A nanobody against an AbiEii/AbiGii toxin family protein

Our target is a Bacillota nucleotidyl transferase of the AbiEii/AbiGii toxin family, possibly just one domain of it: MKVQSIERTLADKIFAICDYYLQDNITRHSRHLYDIYKLLPLVPLDDTFKNLILEVRNIRATSPICPSANPNISISKLLRQIVEKQSYKTDYDTLTIGLLDEKIPYNTAITALLEIIKSNIFE

Our starting binder is this nanobody: QVQLVESGGGLVQPRGSLRLSCAASGFVSDILLISWYRQAPGKEREMVSTIVFEFDSPNYSDSVKGRFTISRDNAKNTVYLHMNSLKPEDTAVYYCNALGLRQDPWGQGTQVTVSS

In silico complex, binder last:
Amino acid sequence: MKVQSIERTLADKIFAICDYYLQDNITRHSRHLYDIYKLLPLVPLDDTFKNLILEVRNIRATSPICPSANPNISISKLLRQIVEKQSYKTDYDTLTIGLLDEKIPYNTAITALLEIIKSNIFE
Amino acid sequence: QVQLVESGGGLVQPRGSLRLSCAASGFVSDILLISWYRQAPGKEREMVSTIVFEFDSPNYSDSVKGRFTISRDNAKNTVYLHMNSLKPEDTAVYYCNALGLRQDPWGQGTQVTVSS
């Protein structure tokens, strides 16, 4: 039995928050920000992960509900927009924070997105 | 703790210009981004512009794109909103807000009035 790796899970969640953002479907999905924050320290942002991102993008590109997988779309640009517009903040502060055992505020969770943007790993 | 103080509002004619300032003090190293919001009488507060400090990356609402410019002076811990080609519909109280690691402070607001 194959178990999805931590690395694949991180990549999938990055594409997912971009997809929800593109579809204006934010409600109840800000938990992904917390998950990305918790997963990022466990994943080396190296060439192996970059190759996995390409594989994940290719798989997701076959799905009509995964617009962020389109190779003409910049994941870094979408993540910048998500941060700049604070697109997930209200949902996170009203729904997600109450579900967490460890109360990680929105402001802390988005630092993971800033690190991913700076790494340029999704480009 | 971070404190924000807006200034630069006033009365201006249509097609005129103003520069708003948002001066930050306290633990300013905690600030991740600063946003300008505005609220016209009887309207909901709306985001106007944001600058993310790490990439110096500005963003603008569609209603102000091309007319307003956000900029930062790191030496003065101040963010500016340069407003050009002002219209009566830009009349509002303008607020700055910071998203910091520990808090999200708001300034007190500064009135901008564009009258014919």

The site is mostly helical. One stretch of the target offers Arg80, Val83, Glu84, Lys85, the loop residue Gln86, Lys89 and Asp93; another runs from Tyr106 and Asn107 to Leu114, Ile117 and Lys118. We number sequentially along each chain, without an antibody scheme.

Every structure and binding change here is computed by a prediction model, and none is measured. We compare each mutant with the reference, the best design so far. Edited positions always belong to the binder.

1. We begin with E54M+D104F. Glu54, in CDR2, forms a salt bridge with the target's Lys118, while Asp104, in CDR3, pairs with Lys89 and hydrogen-bonds to Asn107. Scoring the mutant suggests much poorer binding, and the model finds no reliable pose. Removing both charge partners for the lysines is the likely cause, though we cannot apportion the damage.

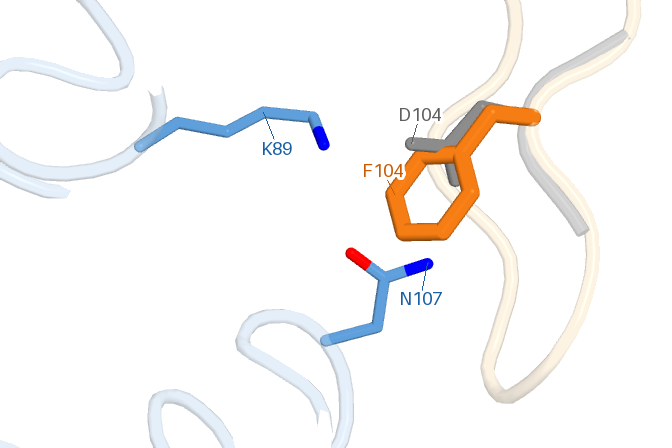
D104F laid onto the reference's pose near Lys89 and Asn107, with the old side chain gray, the new one orange and target residues blue. Only one of the repeated predictions is pictured each time, with dashes for its possible hydrogen bonds; only those that persist from model to model count as bonds in the text.

2. Next is G100A, in CDR3, where Gly100 hydrogen-bonds through its backbone to the target's Asn107. The result is a predicted gain in affinity. Alanine keeps that bond, and the backbone of the binder's Gln103 adds another to Asn107. Perhaps the methyl group steadies the loop in a useful shape. G100A joins the reference.

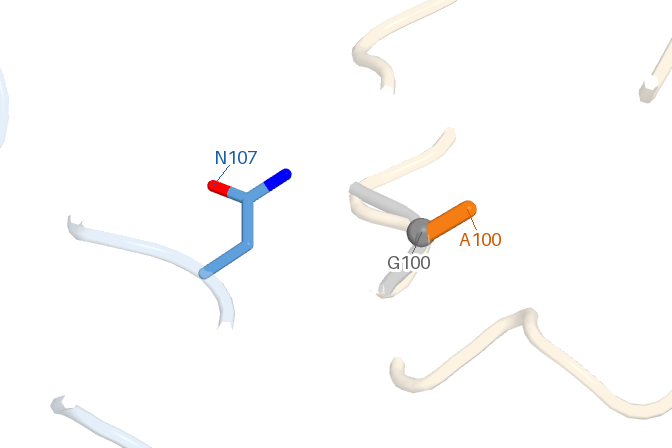
G100A beside the target's Asn107.

3. Now consider T50A. Thr50, in CDR2, rests against the target's Glu84 and hydrogen-bonds to its backbone. The alanine form is expected to grip far less tightly, and its placement is uncertain. Alanine has no hydroxyl and less bulk, so it probably gives up both interactions. We keep threonine.

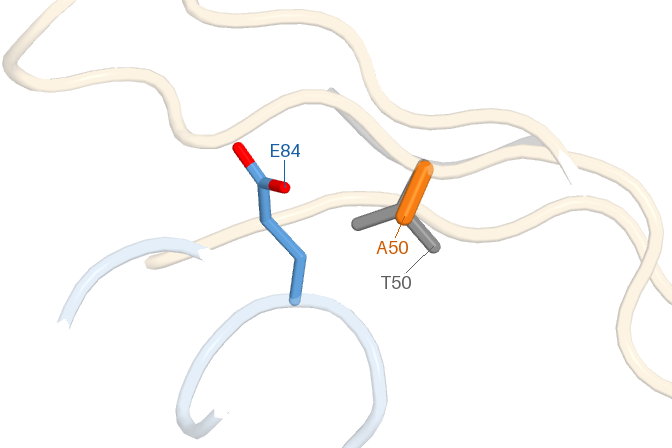
T50A beside the target's Glu84.

4. A100L enlarges the residue whose backbone holds the target's Asn107. In the model, this renders the binder much less sticky, with no dependable pose. There seems to be room here for a methyl group but not for leucine's branched chain. Alanine stays.

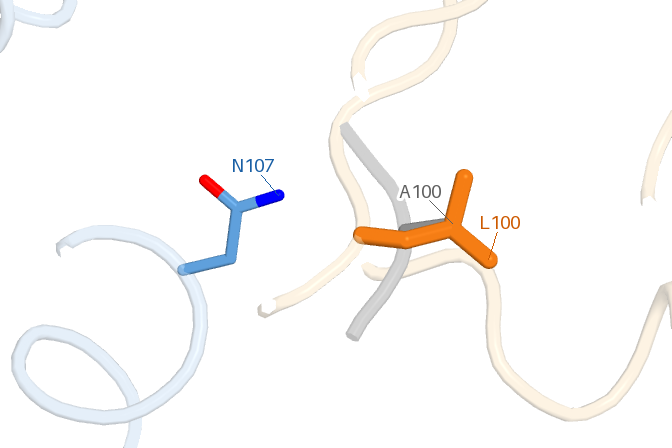
A100L laid onto the reference's pose, near Asn107.

5. In D30S+D104E, Asp30 of CDR1 has no lasting target contact, while Asp104 binds the target's Lys89 and Asn107. The calculation suggests poorer binding. Ser30 also makes no steady contact, and Glu104 keeps the salt bridge but loses Asn107. The binder's Thr50 loses its hydrogen bond too, although Leu32 gains contact with the target's Ile110 and Ser57 bonds to Glu84. The lost bonds may outweigh these gains, and we take neither edit.

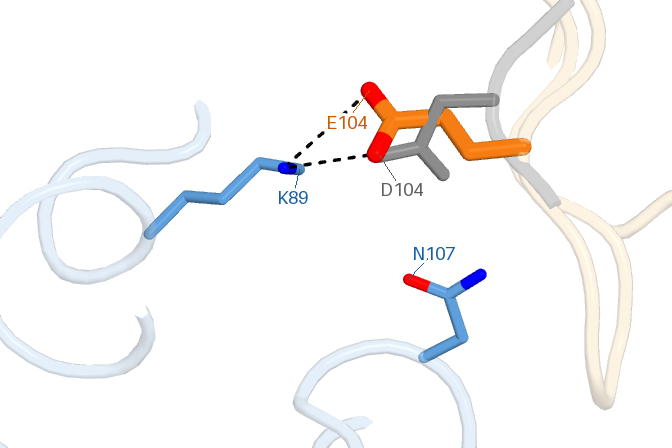
D104E with the target's Lys89 and Asn107.

6. We turn to S57I+L101H. In the reference, Ser57 of CDR2 hydrogen-bonds to the target's Arg80, and Leu101 of CDR3 only grazes Pro105, Asn107, Thr108 and Thr111. The pair brings a large computed loss in affinity and no trustworthy pose. Isoleucine cannot make serine's side-chain hydrogen bond, which may explain it, but the histidine could contribute too.

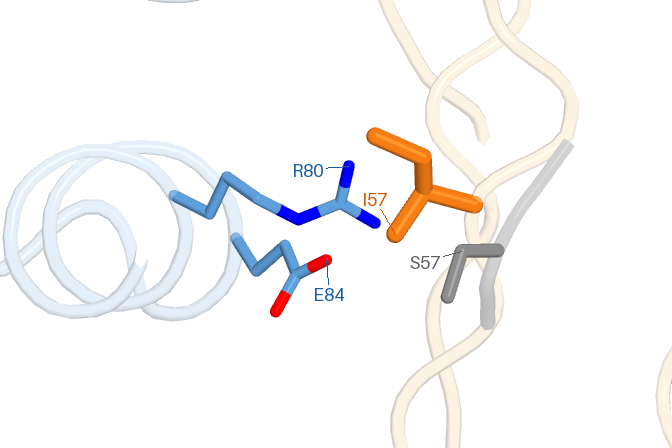
S57I laid onto the reference's pose, near Arg80 and Glu84.

7. L99F+A100F puts two aromatic rings into CDR3. Leu99 lies against the target's Lys89, Tyr106 and Asn107, and Ala100 supplies its backbone bond to Asn107. This form is predicted to hold far more weakly, and the model cannot place it with confidence. Since leucine already seems too large at 100, crowding there could suffice, leaving Phe99 unjudged.

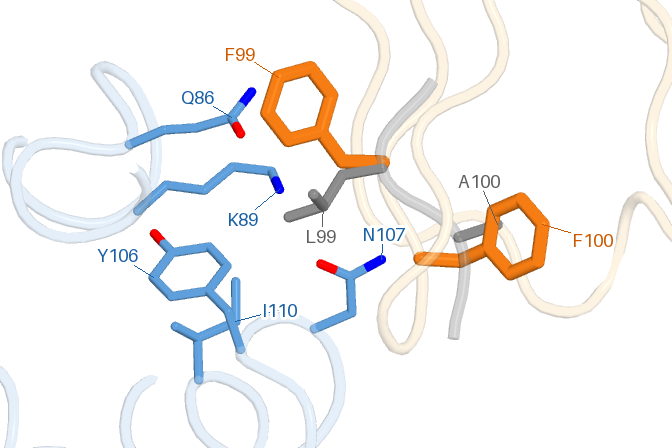
L99F+A100F laid onto the reference's pose, among Gln86, Lys89, Tyr106, Asn107 and Ile110.

8. With F55I+L101T we change Phe55, the CDR2 residue covering the target's Arg80, Leu114 and Ile117, along with the peripheral Leu101. The edits make the modelled binder much less sticky, and its pose is unreliable. Isoleucine is hydrophobic, but branching next to the backbone may fit this patch poorly. Alternatively, Leu101 may matter more than its light contacts imply.

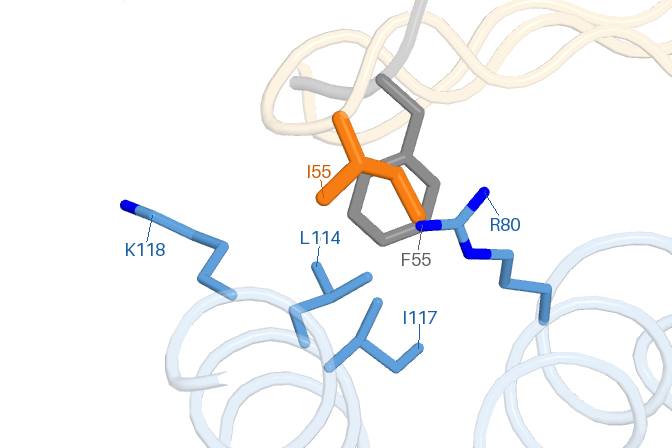
F55I with the target's Arg80, Leu114, Ile117 and Lys118.

9. N97D+A100L combines two CDR3 edits. Asn97 just brushes the target's Gln86, and Ala100 bonds to Asn107. Scoring suggests far poorer binding, without a credible pose. A100L does this by itself, so we learn only that Asp97 does not rescue it.

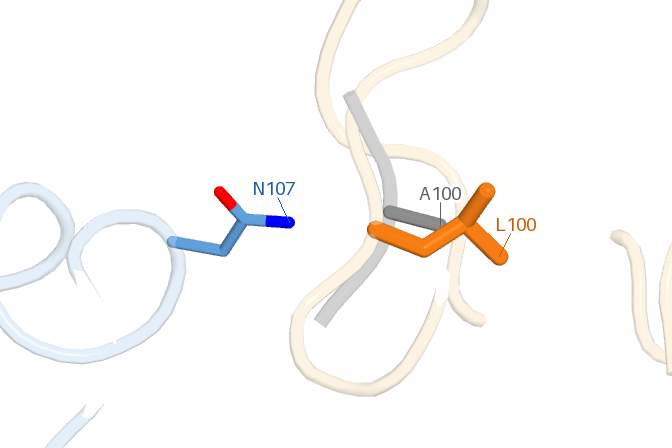
A100L from this mutant, laid onto the reference's pose near Asn107.

10. Back in CDR2, we have F55L+N59Y. Phe55 sits on the target's Arg80, Leu114 and Ile117, while Asn59 touches and hydrogen-bonds to Glu84. Here we get a predicted gain in affinity. Leu55 retains all three contacts, Tyr59 trades the hydrogen bond for packing across Glu84 and Lys85, and the binder's Glu54 now also leans on Lys118. The broader contact plausibly helps, though neither edit is isolated. Both enter the reference.

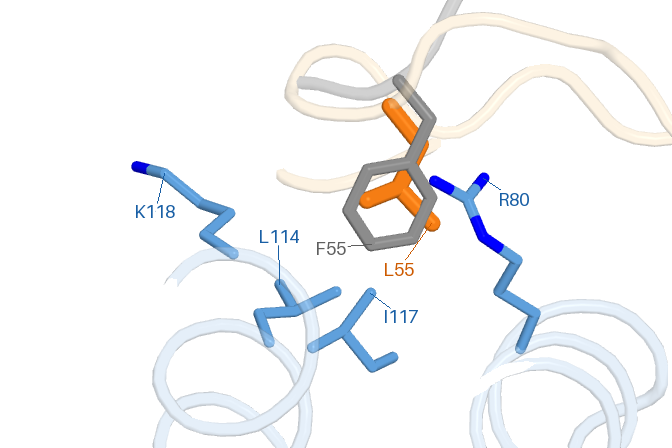
F55L with the target's Arg80, Leu114, Ile117 and Lys118.

11. T50Y+L55F replaces Thr50, bonded to the backbone of the target's Glu84, and Leu55, which contacts Arg80, Leu114 and Ile117. This form is expected to grip much less tightly, and no convincing pose emerges. Phenylalanine at 55 is compatible with earlier references, so suspicion falls on tyrosine, probably too bulky for threonine's place.

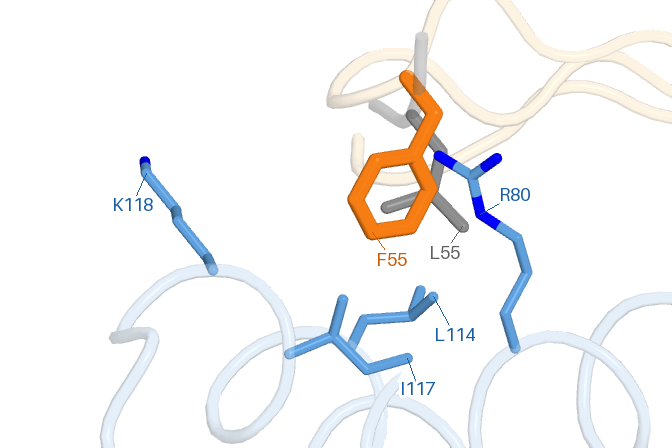
L55F with the target's Arg80, Leu114, Ile117 and Lys118.

12. Next comes T50R+D104E. Thr50 holds the target's Glu84, and Asp104 binds Lys89 and Asn107 while sitting near the like-charged Asp93. These edits leave the binder far less sticky in the model. Arg50 keeps the backbone bond but packs against Gln86 instead of Glu84, and Glu104 keeps both charged neighbours but loses Asn107. The binder's Ser57 gains a bond to Glu84, yet Met47 leaves the target's Lys85, and Leu99 leaves Gln86 and Lys89. The long arginine may be disturbing the surrounding fit.

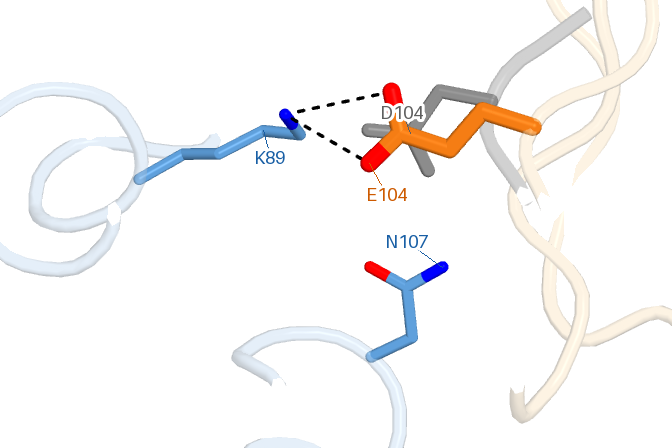
D104E from this mutant, with the target's Lys89 and Asn107.

13. In Y59N+Q103D, we edit Tyr59, which spans the target's Glu84 and Lys85, and Gln103 of CDR3, which now only skims Asn107. The calculation points to poorer binding. Asn59 recovers its hydrogen bond to Glu84 but has no contact with Lys85, while Asp103 remains marginal. This hints that the ring's packing is worth more than the bond. The reference stands.

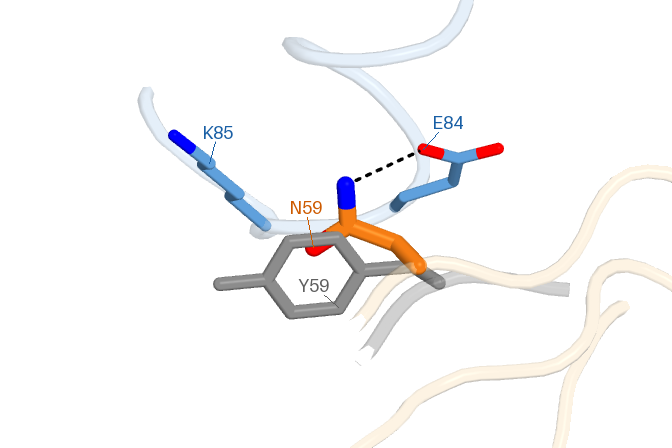
Y59N with the target's Glu84 and Lys85.

14. P58T+Q103N+D104E makes three changes. Pro58 of CDR2 lightly touches the target's Glu84, Gln103 lightly touches Asn107, and Asp104 binds Lys89 and Asn107 close to Asp93. We see a computed gain in affinity. Thr58 and Asn103 stay peripheral, while Glu104, still near Asp93, keeps both bonds and also packs against Asn107. The binder's Leu33 picks up Gln86 and Ser57 bonds to Glu84, as Leu55 releases Arg80 and Leu99 releases Gln86. D104E also appears in two losing mutants, both lacking its Asn107 bond, so its value may depend on context. All three edits carry forward, with none credited alone.

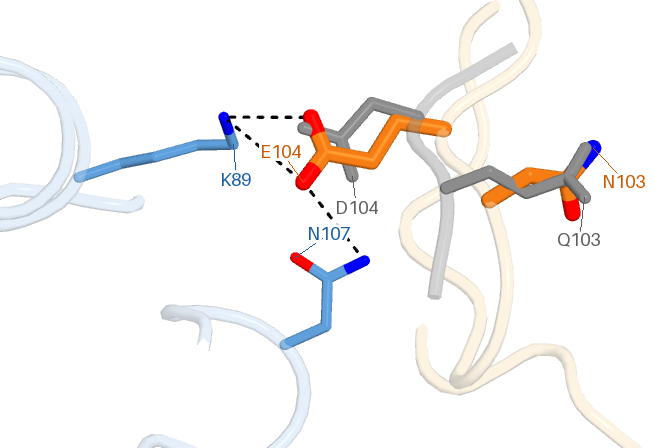
Q103N+D104E with the target's Lys89 and Asn107.

15. L55T+L99D alters two leucines. Leu55 now contacts the target's Leu114, Ile117 and Lys118, and Leu99 contacts Tyr106 and Asn107. This form is predicted to hold far less tightly, and its position is doubtful. Smaller, polar side chains probably sacrifice hydrophobic packing, and burying aspartate would be costly. We keep both leucines.

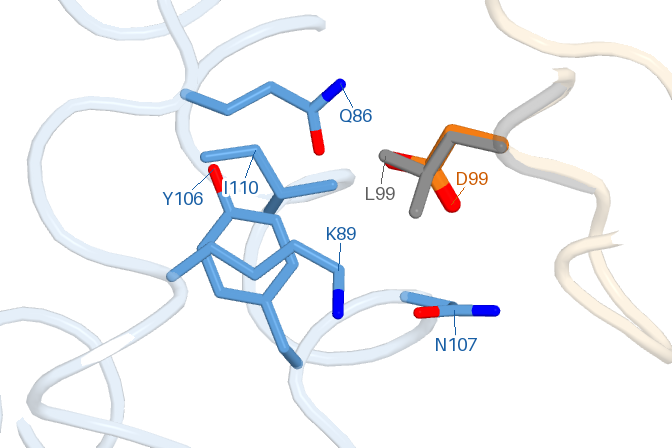
L99D laid onto the reference's pose, among Gln86, Lys89, Tyr106, Asn107 and Ile110.

16. N103D adds a charge where Asn103 just grazes the target's Asn107. In the model, the binder is about as sticky as before. Asp103 makes equally little contact, which likely explains the tolerance, and this makes Y59N the stronger suspect in mutant 13. We retain asparagine.

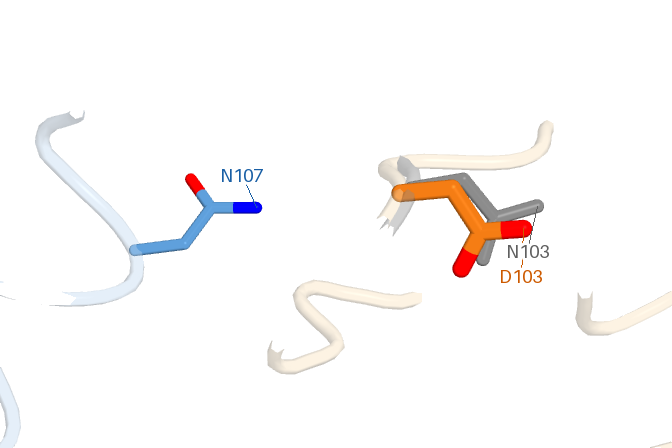
N103D beside the target's Asn107.

The best design is mutant 14, carrying F55L+P58T+N59Y+G100A+Q103N+D104E. Its modelled interface is confident, and its predicted binding is far better than the starting nanobody's.

Its sequence is: QVQLVESGGGLVQPRGSLRLSCAASGFVSDILLISWYRQAPGKEREMVSTIVFELDSTYYSDSVKGRFTISRDNAKNTVYLHMNSLKPEDTAVYYCNALALRNEPWGQGTQVTVSS

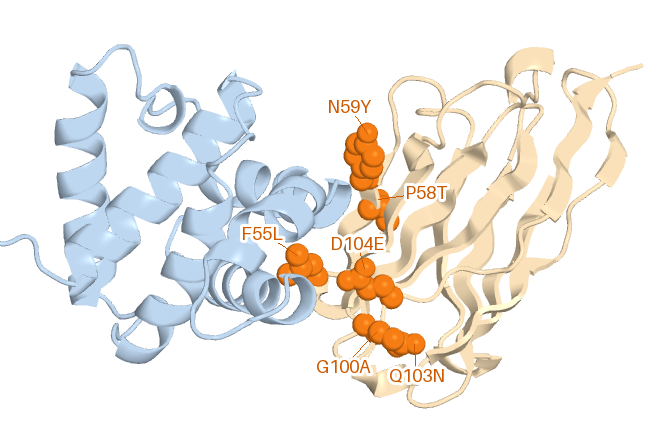
The final complex, with the target pale blue, the binder pale orange and the side chains changed from the start as orange spheres.

So what does this target want? In CDR2, the predictions favor threonine at 50, small and able to bond to the backbone of the target's Glu84. Around it, the binder's Val52 packs against Val83 and Glu84, Ser57 offers a hydrogen bond, and Tyr59 covers Glu84 and Lys85. Position 55 suits leucine, or phenylalanine in earlier designs, against the target's Leu114 and Ile117.

In CDR3, the predictions favor hydrophobic Leu99 against the target's Tyr106, and little Ala100 with its backbone bonded to Asn107. Acidic residues at binder positions 54 and 104 meet Lys118 and Lys89, with 104 preferably reaching Asn107 as well. Position 103 accepts either asparagine or aspartate.

The clearest things to avoid are shrinking Thr50 and putting bulk at 100. Paired edits also argue, less directly, against large residues at 50, isoleucine at 55 or 57, polar replacements for Leu55 and Leu99, and removing both acids. All of these preferences await experiment.